# Antibody variants against the ribonuclease P protein component

The target is the ribonuclease P protein component from Planctomycetota: MSHTFPKSHHLLSSEQFDRVFAARKSRGDNRLVVYTLPNGLGHPRLGLVVSRKVGNAVVRNRWKRLLREAFRLNQHDLPAADIICLPRPKHTPTLESLSESLQALTRRKR

The starting antibody Fv, numbered sequentially along each chain, is: VH: QVQLVQSGAEVKKPGASVKVSCKAFGYTFTDQAIHWVRQAPGQGLEWVGWINLNGRRTNYAQKFQGRVTMTRDTSISTAYMELSRLRSDDTAVYYCARNDVPNAFKIIWGQGTMVTVSS VL: DIQMTQSPSSVSASVGDRVTIACRASESIVFLLNWYQQRPGKAPQLLIYAADKLESGVPSRFSGSGSGTDFTLTINSLQPEDFATYYCQQLWSQSWTFGGGTKLEIK

The predicted pose of the binder on its target:
Amino acid sequence: MSHTFPKSHHLLSSEQFDRVFAARKSRGDNRLVVYTLPNGLGHPRLGLVVSRKVGNAVVRNRWKRLLREAFRLNQHDLPAADIICLPRPKHTPTLESLSESLQALTRRKR
Amino acid sequence: QVQLVQSGAEVKKPGASVKVSCKAFGYTFTDQAIHWVRQAPGQGLEWVGWINLNGRRTNYAQKFQGRVTMTRDTSISTAYMELSRLRSDDTAVYYCARNDVPNAFKIIWGQGTMVTVSS
Amino acid sequence: DIQMTQSPSSVSASVGDRVTIACRASESIVFLLNWYQQRPGKAPQLLIYAADKLESGVPSRFSGSGSGTDFTLTINSLQPEDFATYYCQQLWSQSWTFGGGTKLEIK
């Protein structure tokens, strides 16, 4: 199965981000804080907010790349929601660890 | 601008099936869900279900489980809703609808398809 | 399922009046609430999305407010074309639900 990441699966505008944050629906673990907002599109969309507190440009770009990859590979298991990921400082991310966090933190109920 | 154009009115007998089509026109992304909503004469709006255009996933209202099948043909930008074992209380206008892409909370509606079920 | 309770079911009013229509959700839907206008024989037309955002081309006499469970559509200075049926819709759940409608009739 192809795991594409088209522009329609990205949050792009400040208005889109603002709406997700305004819903105040967040969960976190030691790696990520994740905000979610149902979107009705039948697929998730990803937004990233990577603070300078996470590290320098190299560190921040690594987080972005790994989160996009984790999203791309797992998106068929994620809810139809706009999802904003905020990395927490002082962690070395891996594709596996971020995939685990993304799935766990977006799970709706048990 | 995106338009949703639905197939024409149908008259069916109880026990039959009906298949309504919804064709998308205009420049659009092809991976959003299509929702189906119906409205019986003089009644309110009732959600039937949705189909994901990308992954063939479906979600049906419990009331329609076992009688509705939603499919699609992405090569012609068309979604379908088939309702089987029709009853007279299935008489309604059936709408397809989709979310706008930049702003997912705006909804674009088809013109509606009248389905009449009578003996 | 999230139940949407809409009131009143009908209202009789005159051109120039102010009308307020209420919609209540059985659980919080945050701000994921749309308002529609429907004329007989026509598809619903979006008026307000995300509780308080006016759709393009909709006159400014329409406004929406509320969050959580309680929402309001207000029409200032009614015009003849405003006599129609109005529905609210929640979008918090992918299984959409609609209010029962409010028929606005000319007095």

All structures and binding outcomes here are computer predictions, not measurements.

## 1. What do heavy-chain p.Ala104Tyr and light-chain p.Phe31Tyr do?

Ala104 in CDR-H3 rests against target Asn39 and Leu41, while Phe31 in CDR-L1 covers target Ala22, Ala23 and Leu37.

The variant ranks worse, so the starting design remains the template, the best design so far. No reliable bound structure emerges. Either tyrosine may fit poorly, through added bulk at 104 or a hydroxyl facing a nonpolar patch at 31.

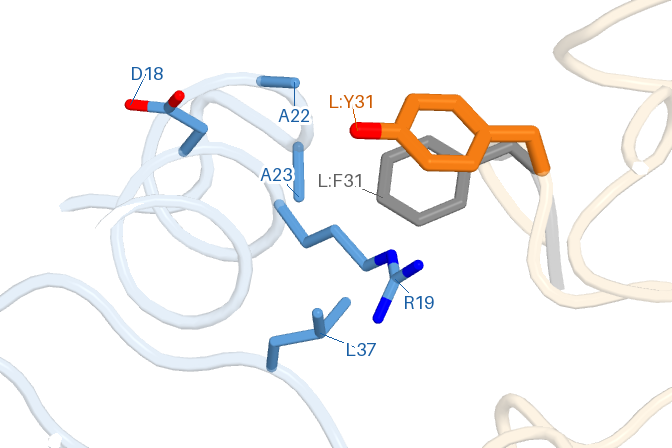
Light-chain p.Phe31Tyr overlaid on the template pose, with the old side chain gray, the new one orange and target residues, including Ala22, Ala23 and Leu37, blue. Throughout, dashed lines are the polar contacts of just the one model drawn; the text follows the consensus of the predictions, so the two can differ.

## 2. How do heavy-chain p.Phe29Tyr and p.Gln32Arg fare?

In CDR-H1, Phe29 makes no consistent target contact, and Gln32 grazes target Leu41 and His43.

The pair is predicted to be harmful and is dropped. The variant cannot be placed with confidence, though a long, positive arginine may be unwelcome near target Arg45.

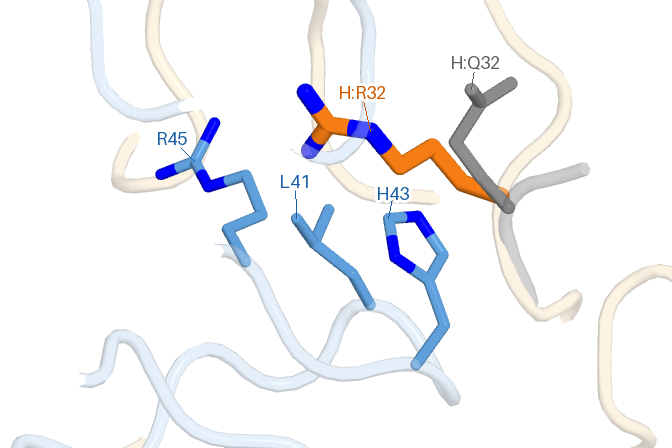
Heavy-chain p.Gln32Arg overlaid on the template pose, near target Leu41, His43 and Arg45.

## 3. What follows from heavy-chain p.Gln32Asn and p.Ala104Thr?

Gln32 brushes target Leu41 and His43, and Ala104 sits against target Asn39 and Leu41.

This variant is expected to be a stronger binder and becomes the template. Asn32 only grazes target Leu41, whereas Thr104 packs against it and hydrogen-bonds to the target Asn39 backbone. That bond may help offset those lost to target His9, Leu41 and Arg45, but neither replacement is isolated here.

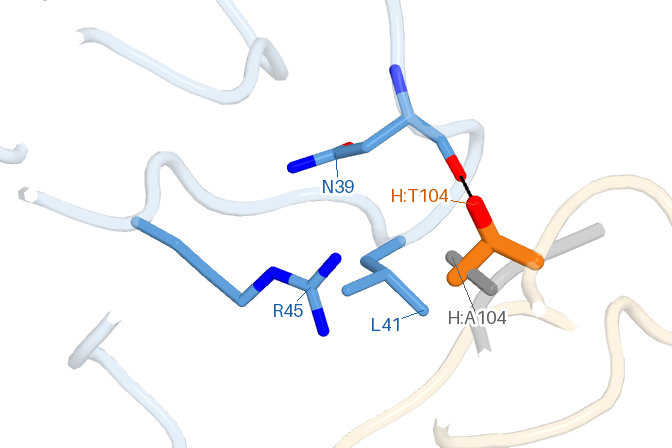
Heavy-chain p.Ala104Thr beside target Asn39, Leu41 and Arg45.

## 4. What does heavy-chain p.Phe105Asp change?

The ring of Phe105 in CDR-H3 lies against target Arg19 and Leu37.

The replacement is predicted to strengthen binding and is kept. Asp105 gives up target Leu37 but stays against Arg19, forming a salt bridge. Pairing with that positive charge probably outweighs the lost nonpolar contact. Elsewhere, heavy-chain Ala33 regains its backbone hydrogen bond with target Leu41, while Thr104 loses its bond to target Asn39.

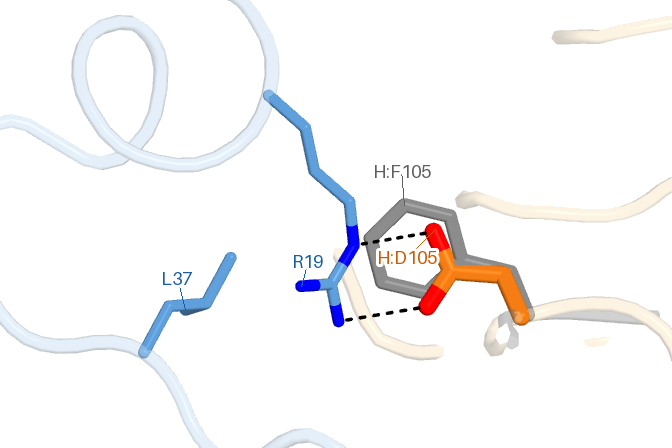
Heavy-chain p.Phe105Asp with target Arg19 and Leu37.

## 5. How do light-chain p.Leu32Ala and p.Trp92Gly fare?

Leu32 in CDR-L1 contacts target Leu37 and Pro38, and Trp92 in CDR-L3 leans on the same proline.

A weaker binder is expected, so the template stands. Ala32 has no lasting contact, and Gly92 scarcely reaches target Leu37 and Pro38. The antibody shifts, gaining heavy-chain contacts with target Gly40 and Gly42 but losing packing at Arg19 and Ala22. The larger side chains probably help hold it in position.

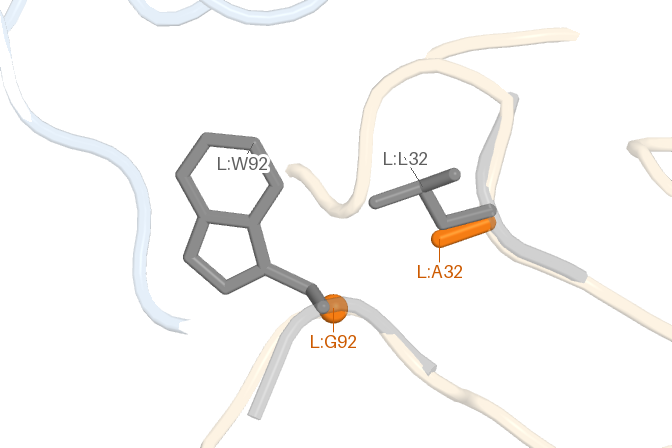
Light-chain p.Trp92Gly and p.Leu32Ala, with the template overlaid on the variant's pose.

## 6. What happens with heavy-chain p.Asp31Gly and light-chain p.Trp92Gly?

Asp31 in CDR-H1 hydrogen-bonds to target His9, while Trp92 covers target Pro38.

The combination is predicted to be deleterious and is set aside. Gly31 bonds through its backbone to target His43 instead, and Gly92 hardly meets the proline. Losing the tryptophan's broad surface is a plausible cause, though the heavy-chain replacement may contribute.

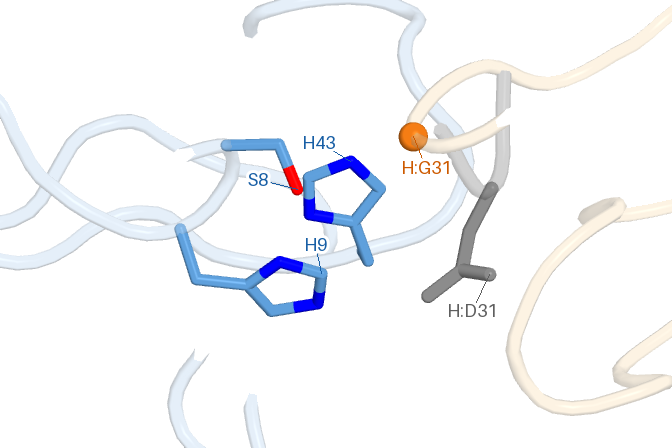
Heavy-chain p.Asp31Gly near target Ser8, His9 and His43.

## 7. What do heavy-chain p.Thr104Arg and p.Asp105Arg do?

Thr104 touches target Leu41, and Asp105 forms the salt bridge with target Arg19.

The variant ranks far worse, leaving the template unchanged. Its placement is too uncertain to assign contacts. The likely trouble is that it removes the salt bridge and brings bulky positive side chains toward target Arg19 and Arg45.

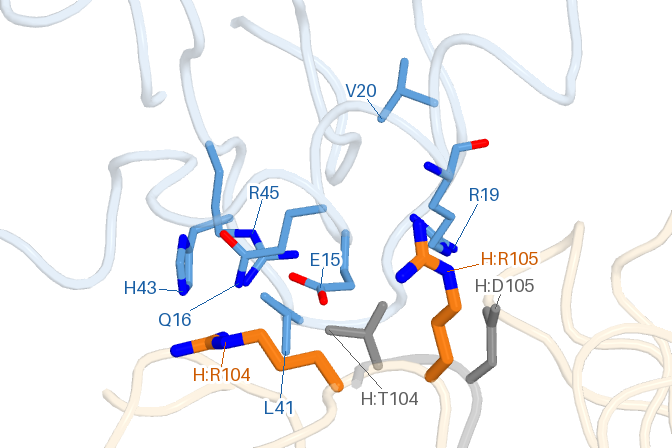
Heavy-chain p.Thr104Arg and p.Asp105Arg overlaid on the template pose, near target Gln16, Arg19, Leu41 and Arg45.

## 8. What is the effect of heavy-chain p.Val101Gly and p.Thr104Val?

Within CDR-H3, Val101 skims target Gln16 and Arg45, and Thr104 rests on target Leu41.

Together they are predicted to be beneficial, and both enter the template. The Gly101 backbone hydrogen-bonds to target Arg45, while Val104 nestles against target Arg19, Asn39 and Leu41. Heavy-chain Asn99 gains a bond to the target Asn39 backbone. Glycine may let the loop settle, and nonpolar valine may pack better than threonine, but their shares are unknown.

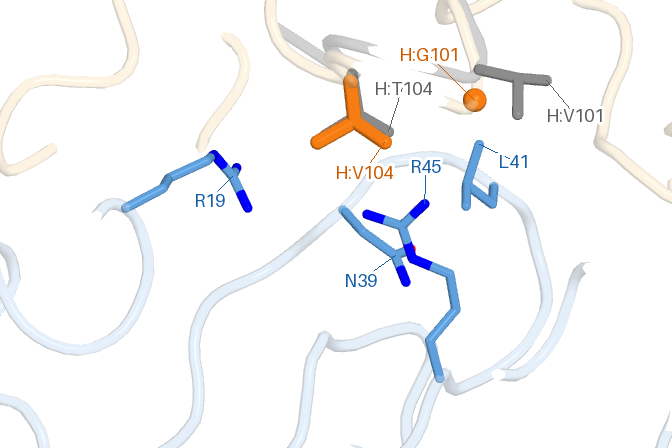
Heavy-chain p.Thr104Val and p.Val101Gly with target Arg19, Asn39, Leu41 and Arg45.

## 9. How do heavy-chain p.Asn99Thr and light-chain p.Trp92Phe fare?

Asn99 in CDR-H3 bonds to the target Asn39 backbone and lies against Gly40 and Leu41. Light-chain Trp92 contacts target Pro38.

The pair is predicted to weaken binding greatly and is discarded. Phe92 packs against target Lys25 and Pro38, but Thr99 only skims the target loop, and the CDR-H3 backbone loses its bonds to target Gln16 and Arg45. This suggests, without proving, that threonine is too short to anchor CDR-H3.

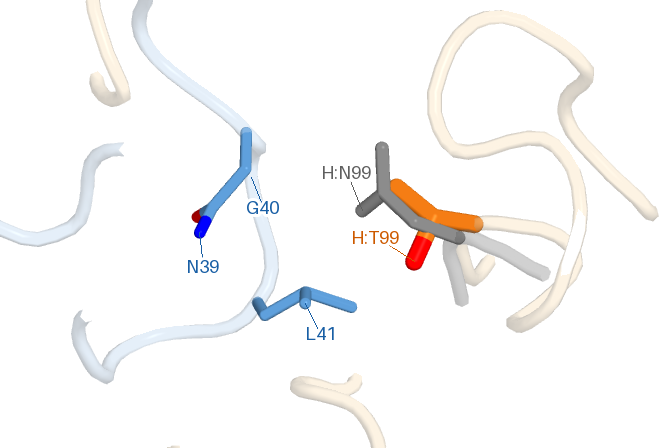
Heavy-chain p.Asn99Thr beside target Asn39, Gly40 and Leu41.

## 10. What follows from light-chain p.Val30Ser and p.Trp92Ile?

Val30 in CDR-L1 meets Ala23 on a target helix, and Trp92 meets target Pro38.

This variant ranks worse and is not kept. Ile92 retains the proline contact, Ser30 scarcely reaches the alanine, and heavy-chain Asn99 loses its bond to target Asn39. Both replacements reduce nonpolar surface, which may explain the result.

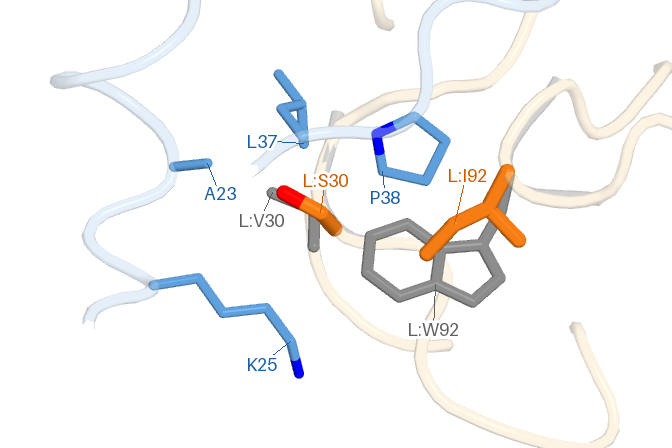
Light-chain p.Trp92Ile and p.Val30Ser with target Ala23, Lys25, Leu37 and Pro38.

## 11. What happens with heavy-chain p.Val104Pro and light-chain p.Gln94Asp?

Val104 contacts target Arg19, Asn39 and Leu41. Gln94 in CDR-L3 bonds to the target Gly42 backbone and touches target Ala80.

The replacements are predicted to be helpful, and both carry forward. Pro104 keeps valine's partners, Asp94 has no stable contact, and heavy-chain Asp31 loses its bond to target His9. The contacts do not explain the gain. Proline might stiffen the loop, or aspartate might complement the target's overall positive charge.

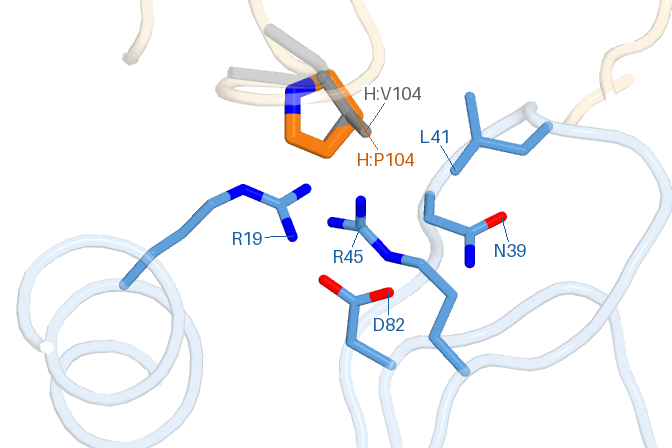
Heavy-chain p.Val104Pro among target Arg19, Asn39, Leu41, Arg45 and Asp82.

## 12. What does light-chain p.Trp92Gly do alone?

In this template, Trp92 lies across target Lys25 and Pro38.

The variant is expected to be a weaker binder, so tryptophan stays. Gly92 only grazes the proline. Light-chain Val30 picks up target Lys25, but apparently cannot make up for the missing rings.

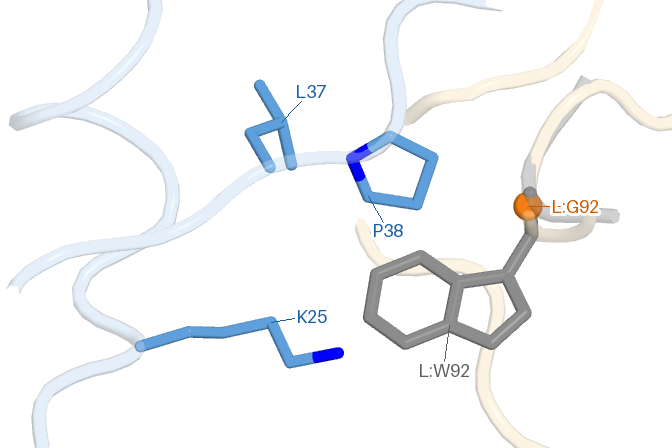
Light-chain p.Trp92Gly near target Lys25, Leu37 and Pro38.

## 13. How does heavy-chain p.Asn32Gln fare?

Asn32 now packs against target Leu41 and hydrogen-bonds to target His43.

Restoring the starting glutamine is predicted to be very harmful, and the template holds. Gln32 keeps the leucine contact but loses the histidine bond. Despite new contacts with target Ser8 and His9, heavy-chain His35 and Asn99 lose their bonds to the target backbone. The extra methylene probably misplaces the amide and disturbs its neighbors.

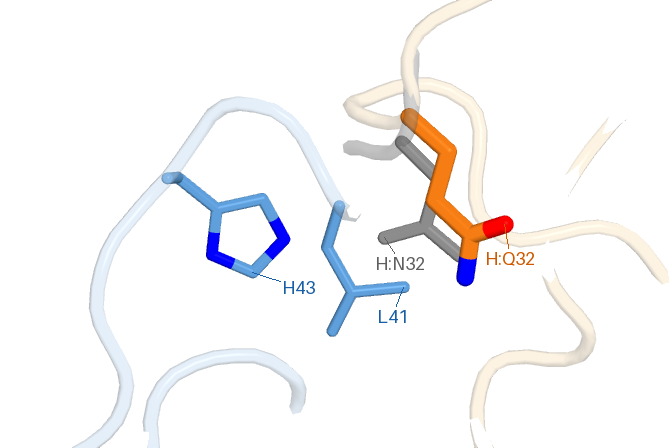
Heavy-chain p.Asn32Gln beside target Leu41 and His43.

## 14. What is the effect of heavy-chain p.Asn54Gly?

Asn54 in CDR-H2 has no persistent contact with the target.

The replacement is predicted to be neutral and is not adopted. Gly54 also lacks a partner, so this side chain probably matters little. A new contact between light-chain Trp92 and target Arg108 brings no evident advantage.

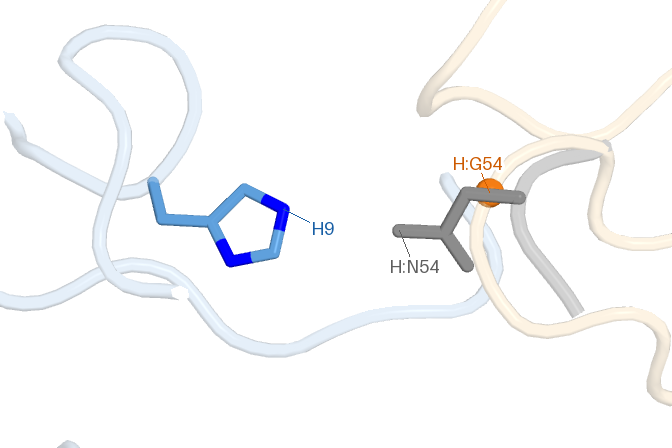
Heavy-chain p.Asn54Gly with target His9.

## 15. What does heavy-chain p.Pro104Tyr change?

Pro104 sits among target Arg19, Asn39 and Leu41.

A much weaker binder is expected, so proline stays. Tyr104 packs against target Leu41 and Arg45, while heavy-chain Gly101 loses its bond to that arginine. Packing at target Gly40 and Pro38 also suffers. The ring is probably too large for this site, consistent with variant 1.

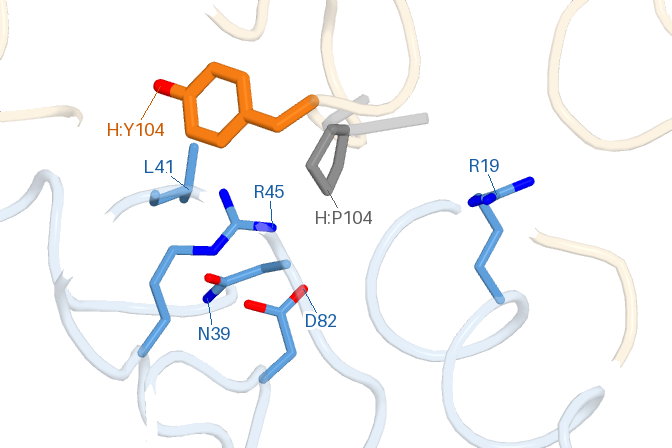
Heavy-chain p.Pro104Tyr among target Arg19, Asn39, Leu41, Arg45 and Asp82.

## The best design and what the predictions favor

Variant 11 is the best overall and ranks far better than the start. It carries heavy-chain p.Gln32Asn, p.Val101Gly, p.Ala104Pro and p.Phe105Asp, plus light-chain p.Gln94Asp, and its interface is modelled with confidence.

Its sequence is: VH: QVQLVQSGAEVKKPGASVKVSCKAFGYTFTDNAIHWVRQAPGQGLEWVGWINLNGRRTNYAQKFQGRVTMTRDTSISTAYMELSRLRSDDTAVYYCARNDGPNPDKIIWGQGTMVTVSS VL: DIQMTQSPSSVSASVGDRVTIACRASESIVFLLNWYQQRPGKAPQLLIYAADKLESGVPSRFSGSGSGTDFTLTINSLQPEDFATYYCQQLWSDSWTFGGGTKLEIK

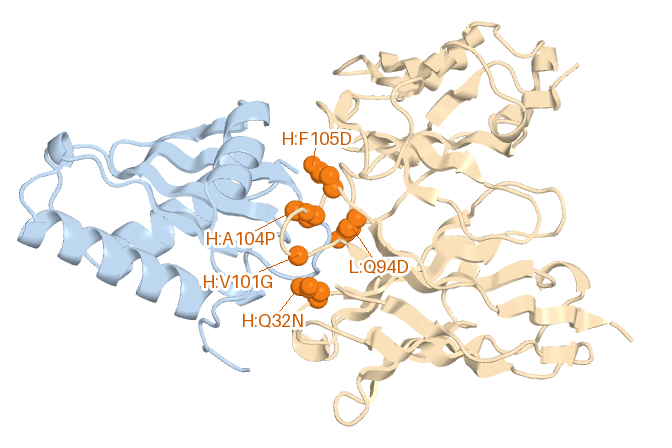
The whole complex, with the target pale blue, the antibody pale orange and side chains that differ from the start as orange spheres.

The predictions favor a heavy chain that hydrogen-bonds along the target loop from Asn39 to His43, using Asn32, His35, Asn52, Asn99 and the Ala33 backbone. In CDR-H3, they favor aspartate at 105 opposite target Arg19, a compact residue such as proline at 104, and glycine at 101, although Pro104 and Gly101 each arrive with another replacement. On the light chain, they favor nonpolar Val30, Phe31, Leu32 and Trp92 over target Ala22, Ala23, Lys25, Leu37 and Pro38.

Single replacements argue against glutamine at heavy-chain 32, tyrosine at heavy-chain 104 and glycine at light-chain 92. With less certainty about individual positions, paired replacements argue against arginine at heavy-chain 32, 104 or 105, shortening heavy-chain Asn99, and trimming the light chain's nonpolar patch.